# Side-chain replacements in a nanobody against an SRPBCC family protein

The target is an SRPBCC family protein from Alphaproteobacteria: MAAAAARSTSPFEIRHAVTIAAPPEAVFDYVTNPKSWPEWLPSSHALECDDRPMGFGDTFHEHWSTRSGPVDLDWLVIACDRPLLWIGLTQTSFMGPVVVHYTFEAVDDGTRFTRILRNPARPKPPTAEMIERMSTEAELGLGNIKRIVERR

The starting nanobody, numbered sequentially along its chain, is: EVQLQASGGGFVQPGGSLRLSCAASGATSSDGRIGWFRQAPGKEREFVSAIPVGDPSKHYYADSVKGRFTISRDNSKNTVYLQMNSLRAEDTATYYCAWIDYLFPYVEYEYWGQGTQVTVSS

The two are predicted to dock like this:
Amino acid sequence: MAAAAARSTSPFEIRHAVTIAAPPEAVFDYVTNPKSWPEWLPSSHALECDDRPMGFGDTFHEHWSTRSGPVDLDWLVIACDRPLLWIGLTQTSFMGPVVVHYTFEAVDDGTRFTRILRNPARPKPPTAEMIERMSTEAELGLGNIKRIVERR
Amino acid sequence: EVQLQASGGGFVQPGGSLRLSCAASGATSSDGRIGWFRQAPGKEREFVSAIPVGDPSKHYYADSVKGRFTISRDNSKNTVYLQMNSLRAEDTATYYCAWIDYLFPYVEYEYWGQGTQVTVSS
Repeated sequence: MAAAAARSTSPFEIRHAVTIAAPPEAVFDYVTNPKSWPEWLPSSHALECDDRPMGFGDTFHEHWSTRSGPVDLDWLVIACDRPLLWIGLTQTSFMGPVVVHYTFEAVDDGTRFTRILRNPARPKPPTAEMIERMSTEAELGLGNIKRIVERR
Repeated sequence: EVQLQASGGGFVQPGGSLRLSCAASGATSSDGRIGWFRQAPGKEREFVSAIPVGDPSKHYYADSVKGRFTISRDNSKNTVYLQMNSLRAEDTATYYCAWIDYLFPYVEYEYWGQGTQVTVSS
């Protein structure tokens, strides 16, 4: 009756936010177009997609160049409520599912953009060093989004 | 604790072949990749090939070795192989086996095995 011993998992989630002096629609359309990702993510990413925001049910391909070799990711948009909400999912064979969850809240100074990253089936927690490096890179990326969108 | 042991290095003439083995012991996660890296004297360690633990049908290679090297994993899930064909002088290096963990968009290595020397010389 024990078809497989349940593996323990340590679901992981982290979030970062930035306020951008631009309407929610402008922020949304920039970050949900995957062609923008190489412009603000510090790692080397190449995207195979149309040059437009991705909507519910859309798929796209990401080529991520890491120090330990290439990673190919197939993304599916599983939620889209422009300009408020966008959720992308990729299934990976080496870190489980990865969820990217964007929210956009209109505020007095523009838009509060929040980026939530989830690994809901991670087998063990990330180390404190991994989390610190991820947060540093995320804050740099959010700063890049702010600078780019605000110049438009 | 994951323990990784690389073996199968040696001396070979250009155009020759070698097969490296990586024996993994301890509780290997069902996530991550087992990979091969190499380091020549005076150079930084570089990626060679990797195979995901959770989907061994996927194989990744550095451009410099595509078509010449083949990574594989036996059914026991304890051993990963690197078949190296058409060897060249520039393939001379110490080859390391590693288990690789990921946190998108960040990569961290969790453990390195001892290296095995590959020398390609006429």

All structures and binding changes here come from a model's predictions, not from measurements.

## Tyr102→Gln and Phe104→Arg

Are Tyr102→Gln and Phe104→Arg in the nanobody's CDR3 a downgrade from the starting design, our reference? Yes, a large predicted downgrade, with no reliable pose. Both rings lie against the target's Trp64 and Met95, with Tyr102 also reaching Phe94 and Phe104 reaching Val98. Polar side chains probably suit this greasy surface poorly, though neither replacement can be blamed alone.

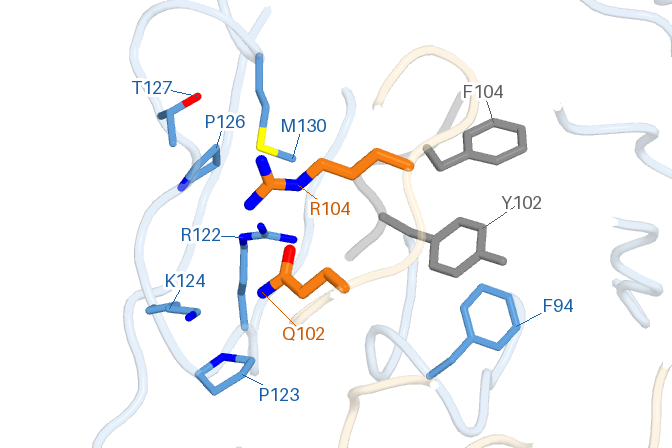
Tyr102→Gln and Phe104→Arg overlaid on the earlier pose, with old side chains gray, new ones orange, and target residues including Phe94, Arg122 and Met130 blue. Each close-up shows one of several predicted models, with close polar atoms joined by dashes; only those that persist from model to model count as bonds in the text.

## Glu108→Ala and Glu110→Trp

True or false: Glu108→Ala with Glu110→Trp boosts affinity? False; predicted affinity drops sharply, and the model cannot place the candidate confidently. In the reference, these CDR3 glutamates rest on the target's Met130 and form a salt bridge with its Lys124, respectively. Lost contacts or added bulk could be responsible.

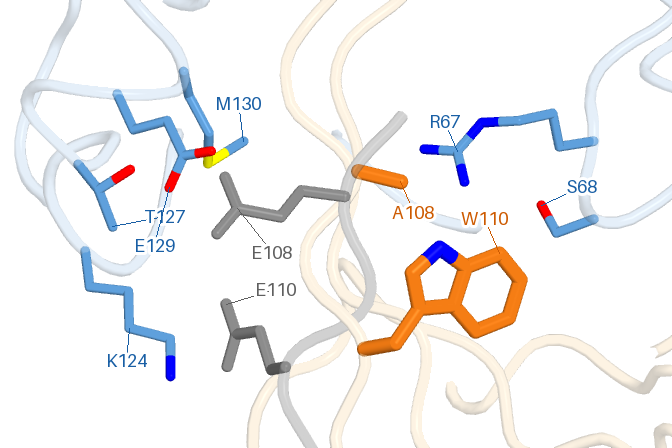
Glu108→Ala and Glu110→Trp overlaid on the earlier pose, with target Ser68, Lys124 and Met130.

## Glu110→Leu

Does binding rise after Glu110→Leu? Yes, predicted binding rises, and this candidate becomes the reference. The salt bridge to the target's Lys124 disappears, and leucine only grazes target Ser68. Elsewhere, the nanobody's Phe104 trades target Leu73 and Met95 for Leu117, and its Tyr109 meets target Glu129. The gain may come from CDR3 settling differently.

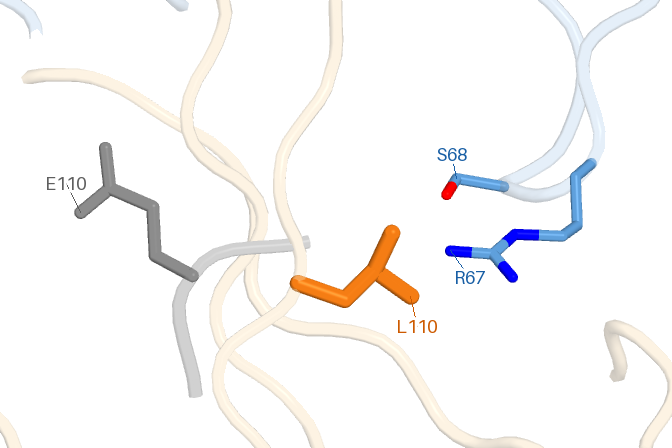
Glu110→Leu with the old binder laid onto the new pose, beside target Arg67 and Ser68.

## Arg33→Trp

Should Arg33→Trp in CDR1 count as a step down? Yes, a steep one in the prediction, leaving no dependable pose. Arginine hydrogen-bonds to the backbone of the target's Pro70 and leans on its Phe94. A rigid indole probably cannot reproduce that long, flexible reach.

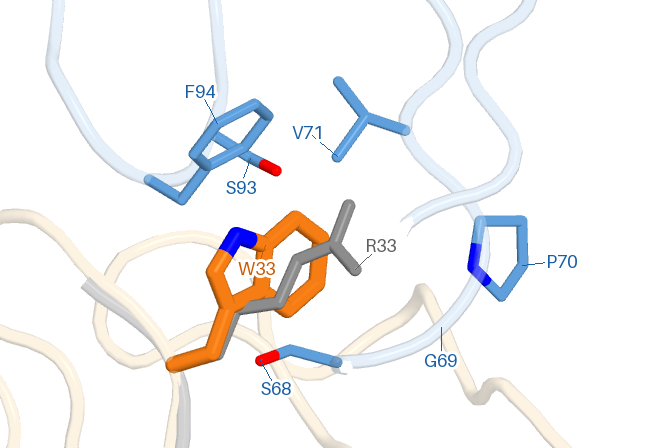
Arg33→Trp overlaid on the earlier pose, with target Pro70, Val71 and Phe94.

## Tyr102→Leu

Is it true that Tyr102→Leu boosts affinity? No; predicted affinity stays about level, and the reference stands. Tyrosine contacts the target's Phe94 and Met95 and makes a backbone hydrogen bond to its Arg122; leucine instead contacts Trp64, Val71 and Phe94. Among other shifts, the nanobody's Arg33 gains hydrogen bonds to target Ser68, while its Gly32 loses one to Phe94. Hydrophobic bulk seems sufficient here, even without a ring.

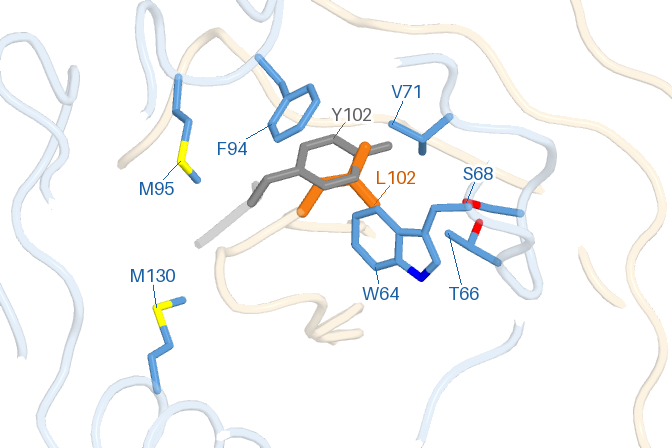
Tyr102→Leu with target Trp64, Val71, Phe94 and Met95.

## Arg33→Met and Leu103→Tyr

Does binding rise with Arg33→Met and Leu103→Tyr together? No, it is predicted to fall far, and the pose becomes uncertain. Methionine cannot donate arginine's hydrogen bond to target Pro70. Tyrosine may also crowd the place where CDR3's Leu103 nestles among target Phe12, Pro126, Met130 and Met134, but the effects cannot be separated.

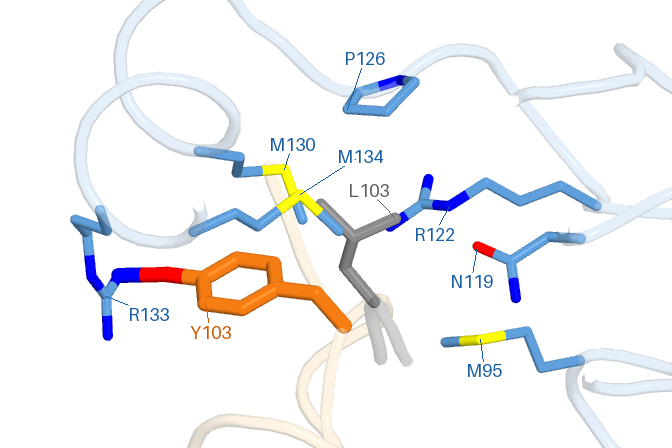
Leu103→Tyr with target Pro126, Met130 and Met134.

## Phe104→Trp and Glu108→Ile

Is the candidate with Phe104→Trp and Glu108→Ile a downgrade? Yes, a severe predicted one, without a trustworthy pose. In the current reference, Phe104 sits among the target's Trp75, Val98, Val100, Leu117 and Met134, while Glu108 hydrogen-bonds to its Thr66 and Ser68. Tryptophan may be too large, and isoleucine's side chain cannot make those bonds; either could explain the loss.

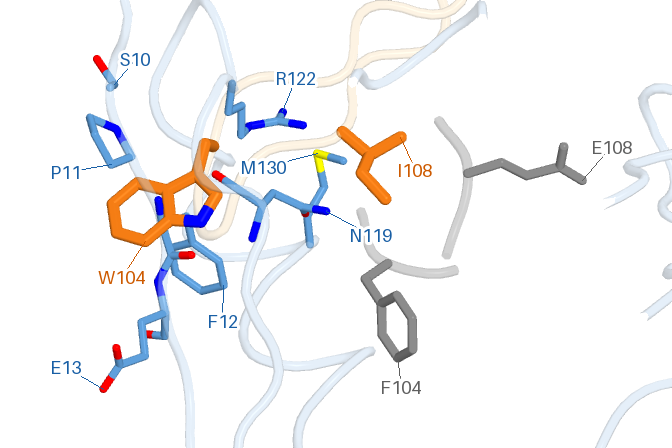
Phe104→Trp and Glu108→Ile overlaid on the earlier pose, with target Phe12, Asn119 and Met130.

## Ile100→Leu

True or false: Ile100→Leu in CDR3 strengthens binding? False; predicted binding is far weaker, with no convincing pose. Isoleucine touches only the target's Ser68, which hardly explains such sensitivity to an isomer. Its particular shape may help support the loop.

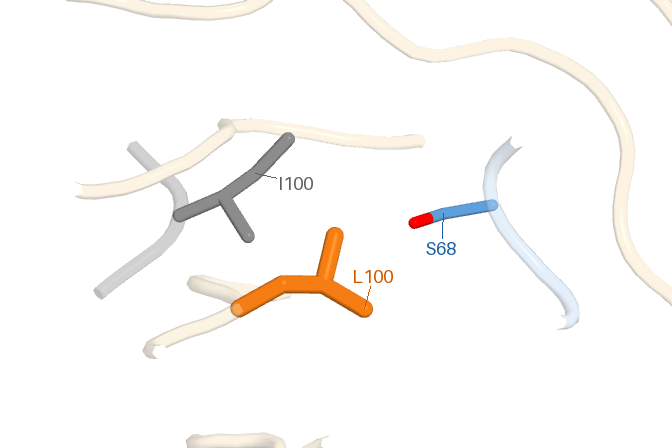
Ile100→Leu beside target Ser68.

## Phe104→His

Does binding improve after Phe104→His? No, it falls steeply in the model, which finds no secure placement. Histidine keeps a ring but is smaller and more polar, probably a poor match for the hydrophobic pocket around the target's Trp75, Val98 and Leu117.

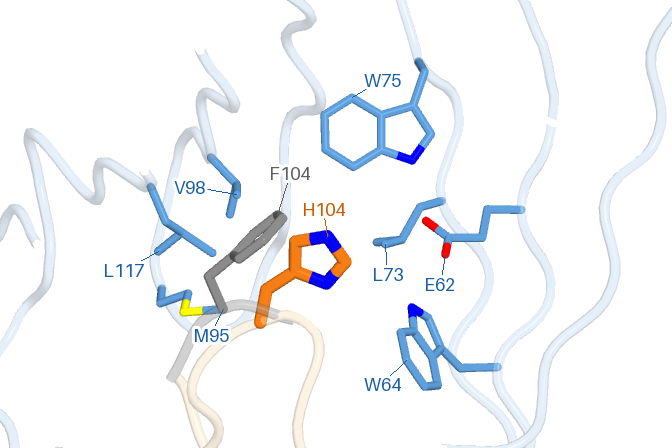
Phe104→His with target Trp75, Val98 and Leu117.

## Arg33→Val

Would Arg33→Val be a downgrade? Yes, a large one as computed, and the pose is unresolved. Valine is short and cannot supply the hydrogen bond to the target's Pro70. With bulky and small substitutes both faring badly, arginine's combination of length and polar tip appears to matter.

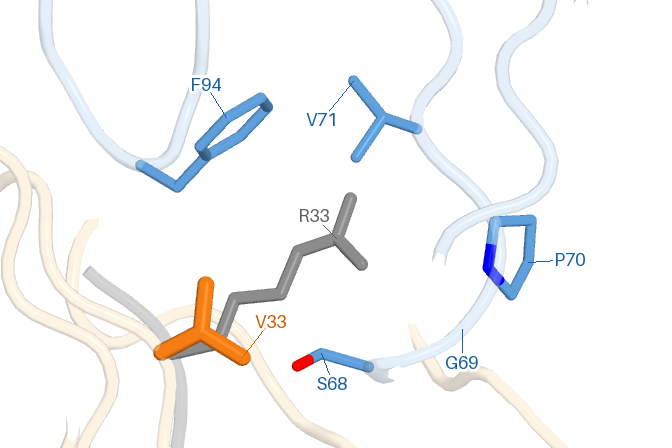
Arg33→Val overlaid on the earlier pose, with target Pro70 and Phe94.

## Leu110→Asp

Is it true that Leu110→Asp raises affinity? No; expected affinity plunges, and no pose is credible. Leucine's light touch on the target's Ser68 explains little. Since the starting glutamate supports a pose, charge alone is an unlikely cause; aspartate's shorter reach may matter.

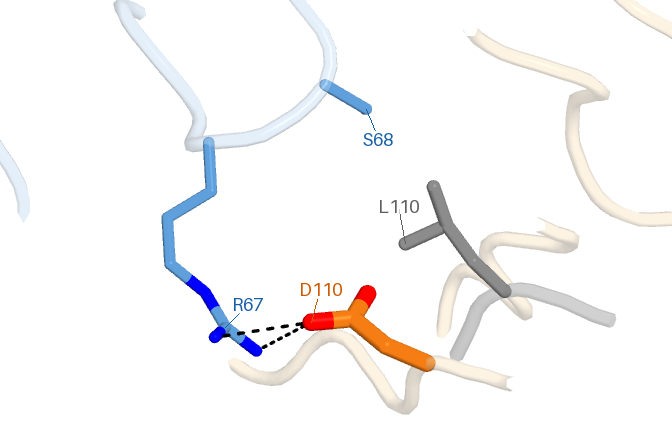
Leu110→Asp beside target Arg67 and Ser68.

## Ile100→Val and Tyr102→Gly

Does binding rise after Ile100→Val with Tyr102→Gly? No, predicted binding falls heavily, leaving the placement in doubt. Valine trims the side chain beside the target's Ser68, while glycine removes the one covering its Phe94 and Met95. Lost packing and a floppier CDR3 are plausible causes, though neither replacement is isolated.

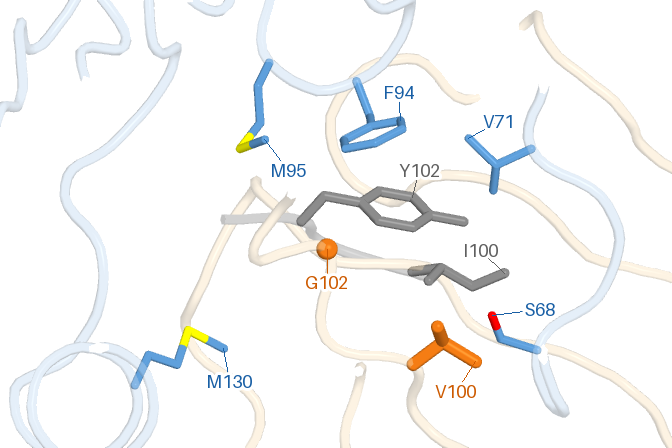
Ile100→Val and Tyr102→Gly with target Ser68, Phe94 and Met95.

## Gly32→Ala

Is Gly32→Ala in CDR1 a step down? Yes, a plain predicted downgrade, though a pose survives. Glycine makes a backbone-to-backbone hydrogen bond with the target's Phe94, which alanine merely brushes. The added methyl probably hinders that close approach, and a new bond from the nanobody's Arg33 to the backbone of target Ser68 does not make up the loss.

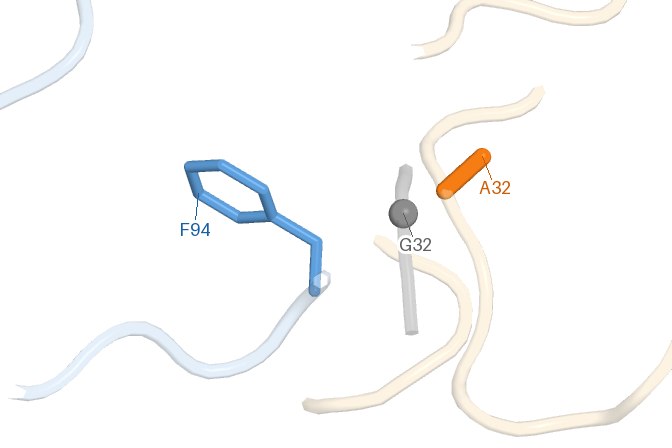
Gly32→Ala beside target Phe94.

## Pro52→Asp

True or false: Pro52→Asp in CDR2 boosts affinity? True; predicted affinity goes up, and this candidate becomes the reference. Proline simply rests against the target's Ser93, whereas aspartate hydrogen-bonds to it and also contacts Phe94. A short polar side chain seems well matched to this loop's serine.

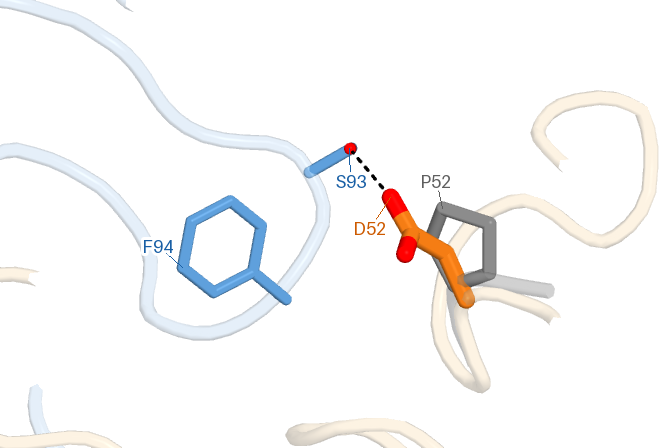
Pro52→Asp with target Ser93 and Phe94.

## Ile100→Glu

Does binding rise after Ile100→Glu? No, it is computed to drop sharply, with no well-defined pose. Glutamate could in principle hydrogen-bond to the target's Ser68, which isoleucine only lies against. As with leucine, the contacts leave the loss unexplained, again suggesting a need for isoleucine's shape.

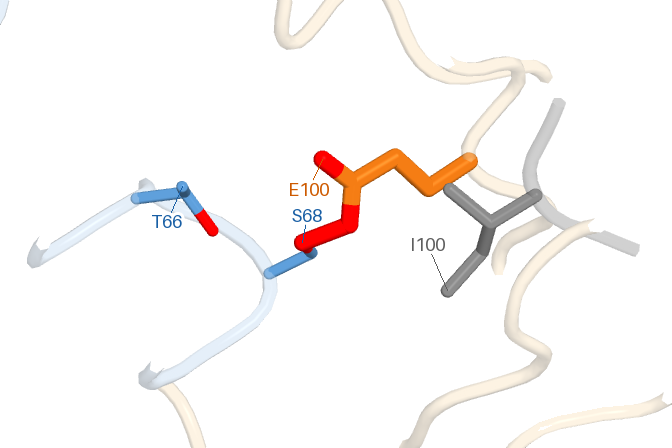
Ile100→Glu beside target Thr66 and Ser68.

## Asp101→Glu and Phe104→Tyr

Should Asp101→Glu with Phe104→Tyr be considered a downgrade? No, it is a predicted upgrade and becomes the reference. The longer acid at 101 keeps the salt bridge to the target's Arg122 and the contact with Met130, and adds a salt bridge to Lys124. At 104, tyrosine retains target Val98 and Leu117 and gains Trp75, giving up Phe12, Arg118, Asn119 and Met134. Better charge pairing, a reseated ring or both may be responsible.

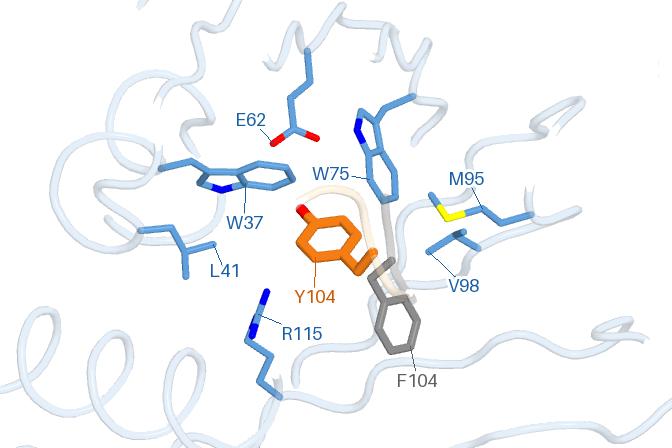
Phe104→Tyr with target Trp75, Met95 and Val98.

## What the target wants from a binder

The best design carries Pro52→Asp, Asp101→Glu, Phe104→Tyr and Glu110→Leu, and is predicted to bind far better than the start, with a confidently modelled interface.

Its sequence is: EVQLQASGGGFVQPGGSLRLSCAASGATSSDGRIGWFRQAPGKEREFVSAIDVGDPSKHYYADSVKGRFTISRDNSKNTVYLQMNSLRAEDTATYYCAWIEYLYPYVEYLYWGQGTQVTVSS

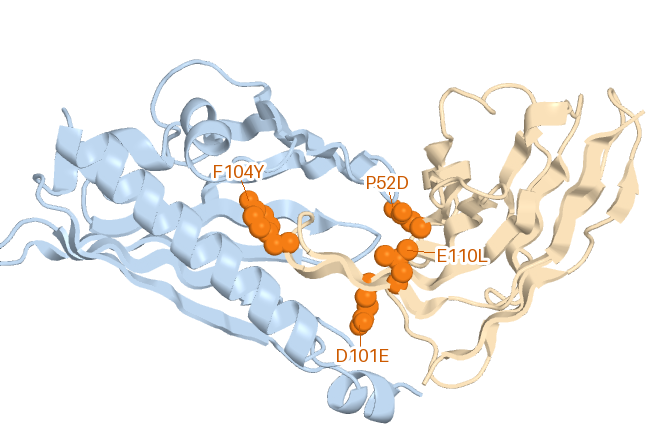
The final complex, with the target pale blue, the nanobody pale orange and side chains that differ from the start as orange spheres.

The predictions favor a hydrophobic center in the nanobody's CDR3: tyrosine or leucine at 102 against target Phe94, and phenylalanine or tyrosine at 104 against target Val98 and Leu117. Leu103, never replaced alone, stays against target Met130 and Met134.

Around that center, they favor polar contacts: the nanobody's Gly32 with the backbone of target Phe94, Arg33 with that of Pro70, and Asp52 with Ser93. The best design also pairs its Glu101 with target Arg122 and Lys124, and its Glu108 with Thr66 and Ser68, although neither position is tested alone. Isoleucine at 100 and leucine at 110 are preferred despite their sparse contacts.

The predictions argue against enlarging Gly32, giving up Arg33 or Ile100, and placing histidine at 104 or aspartate at 110.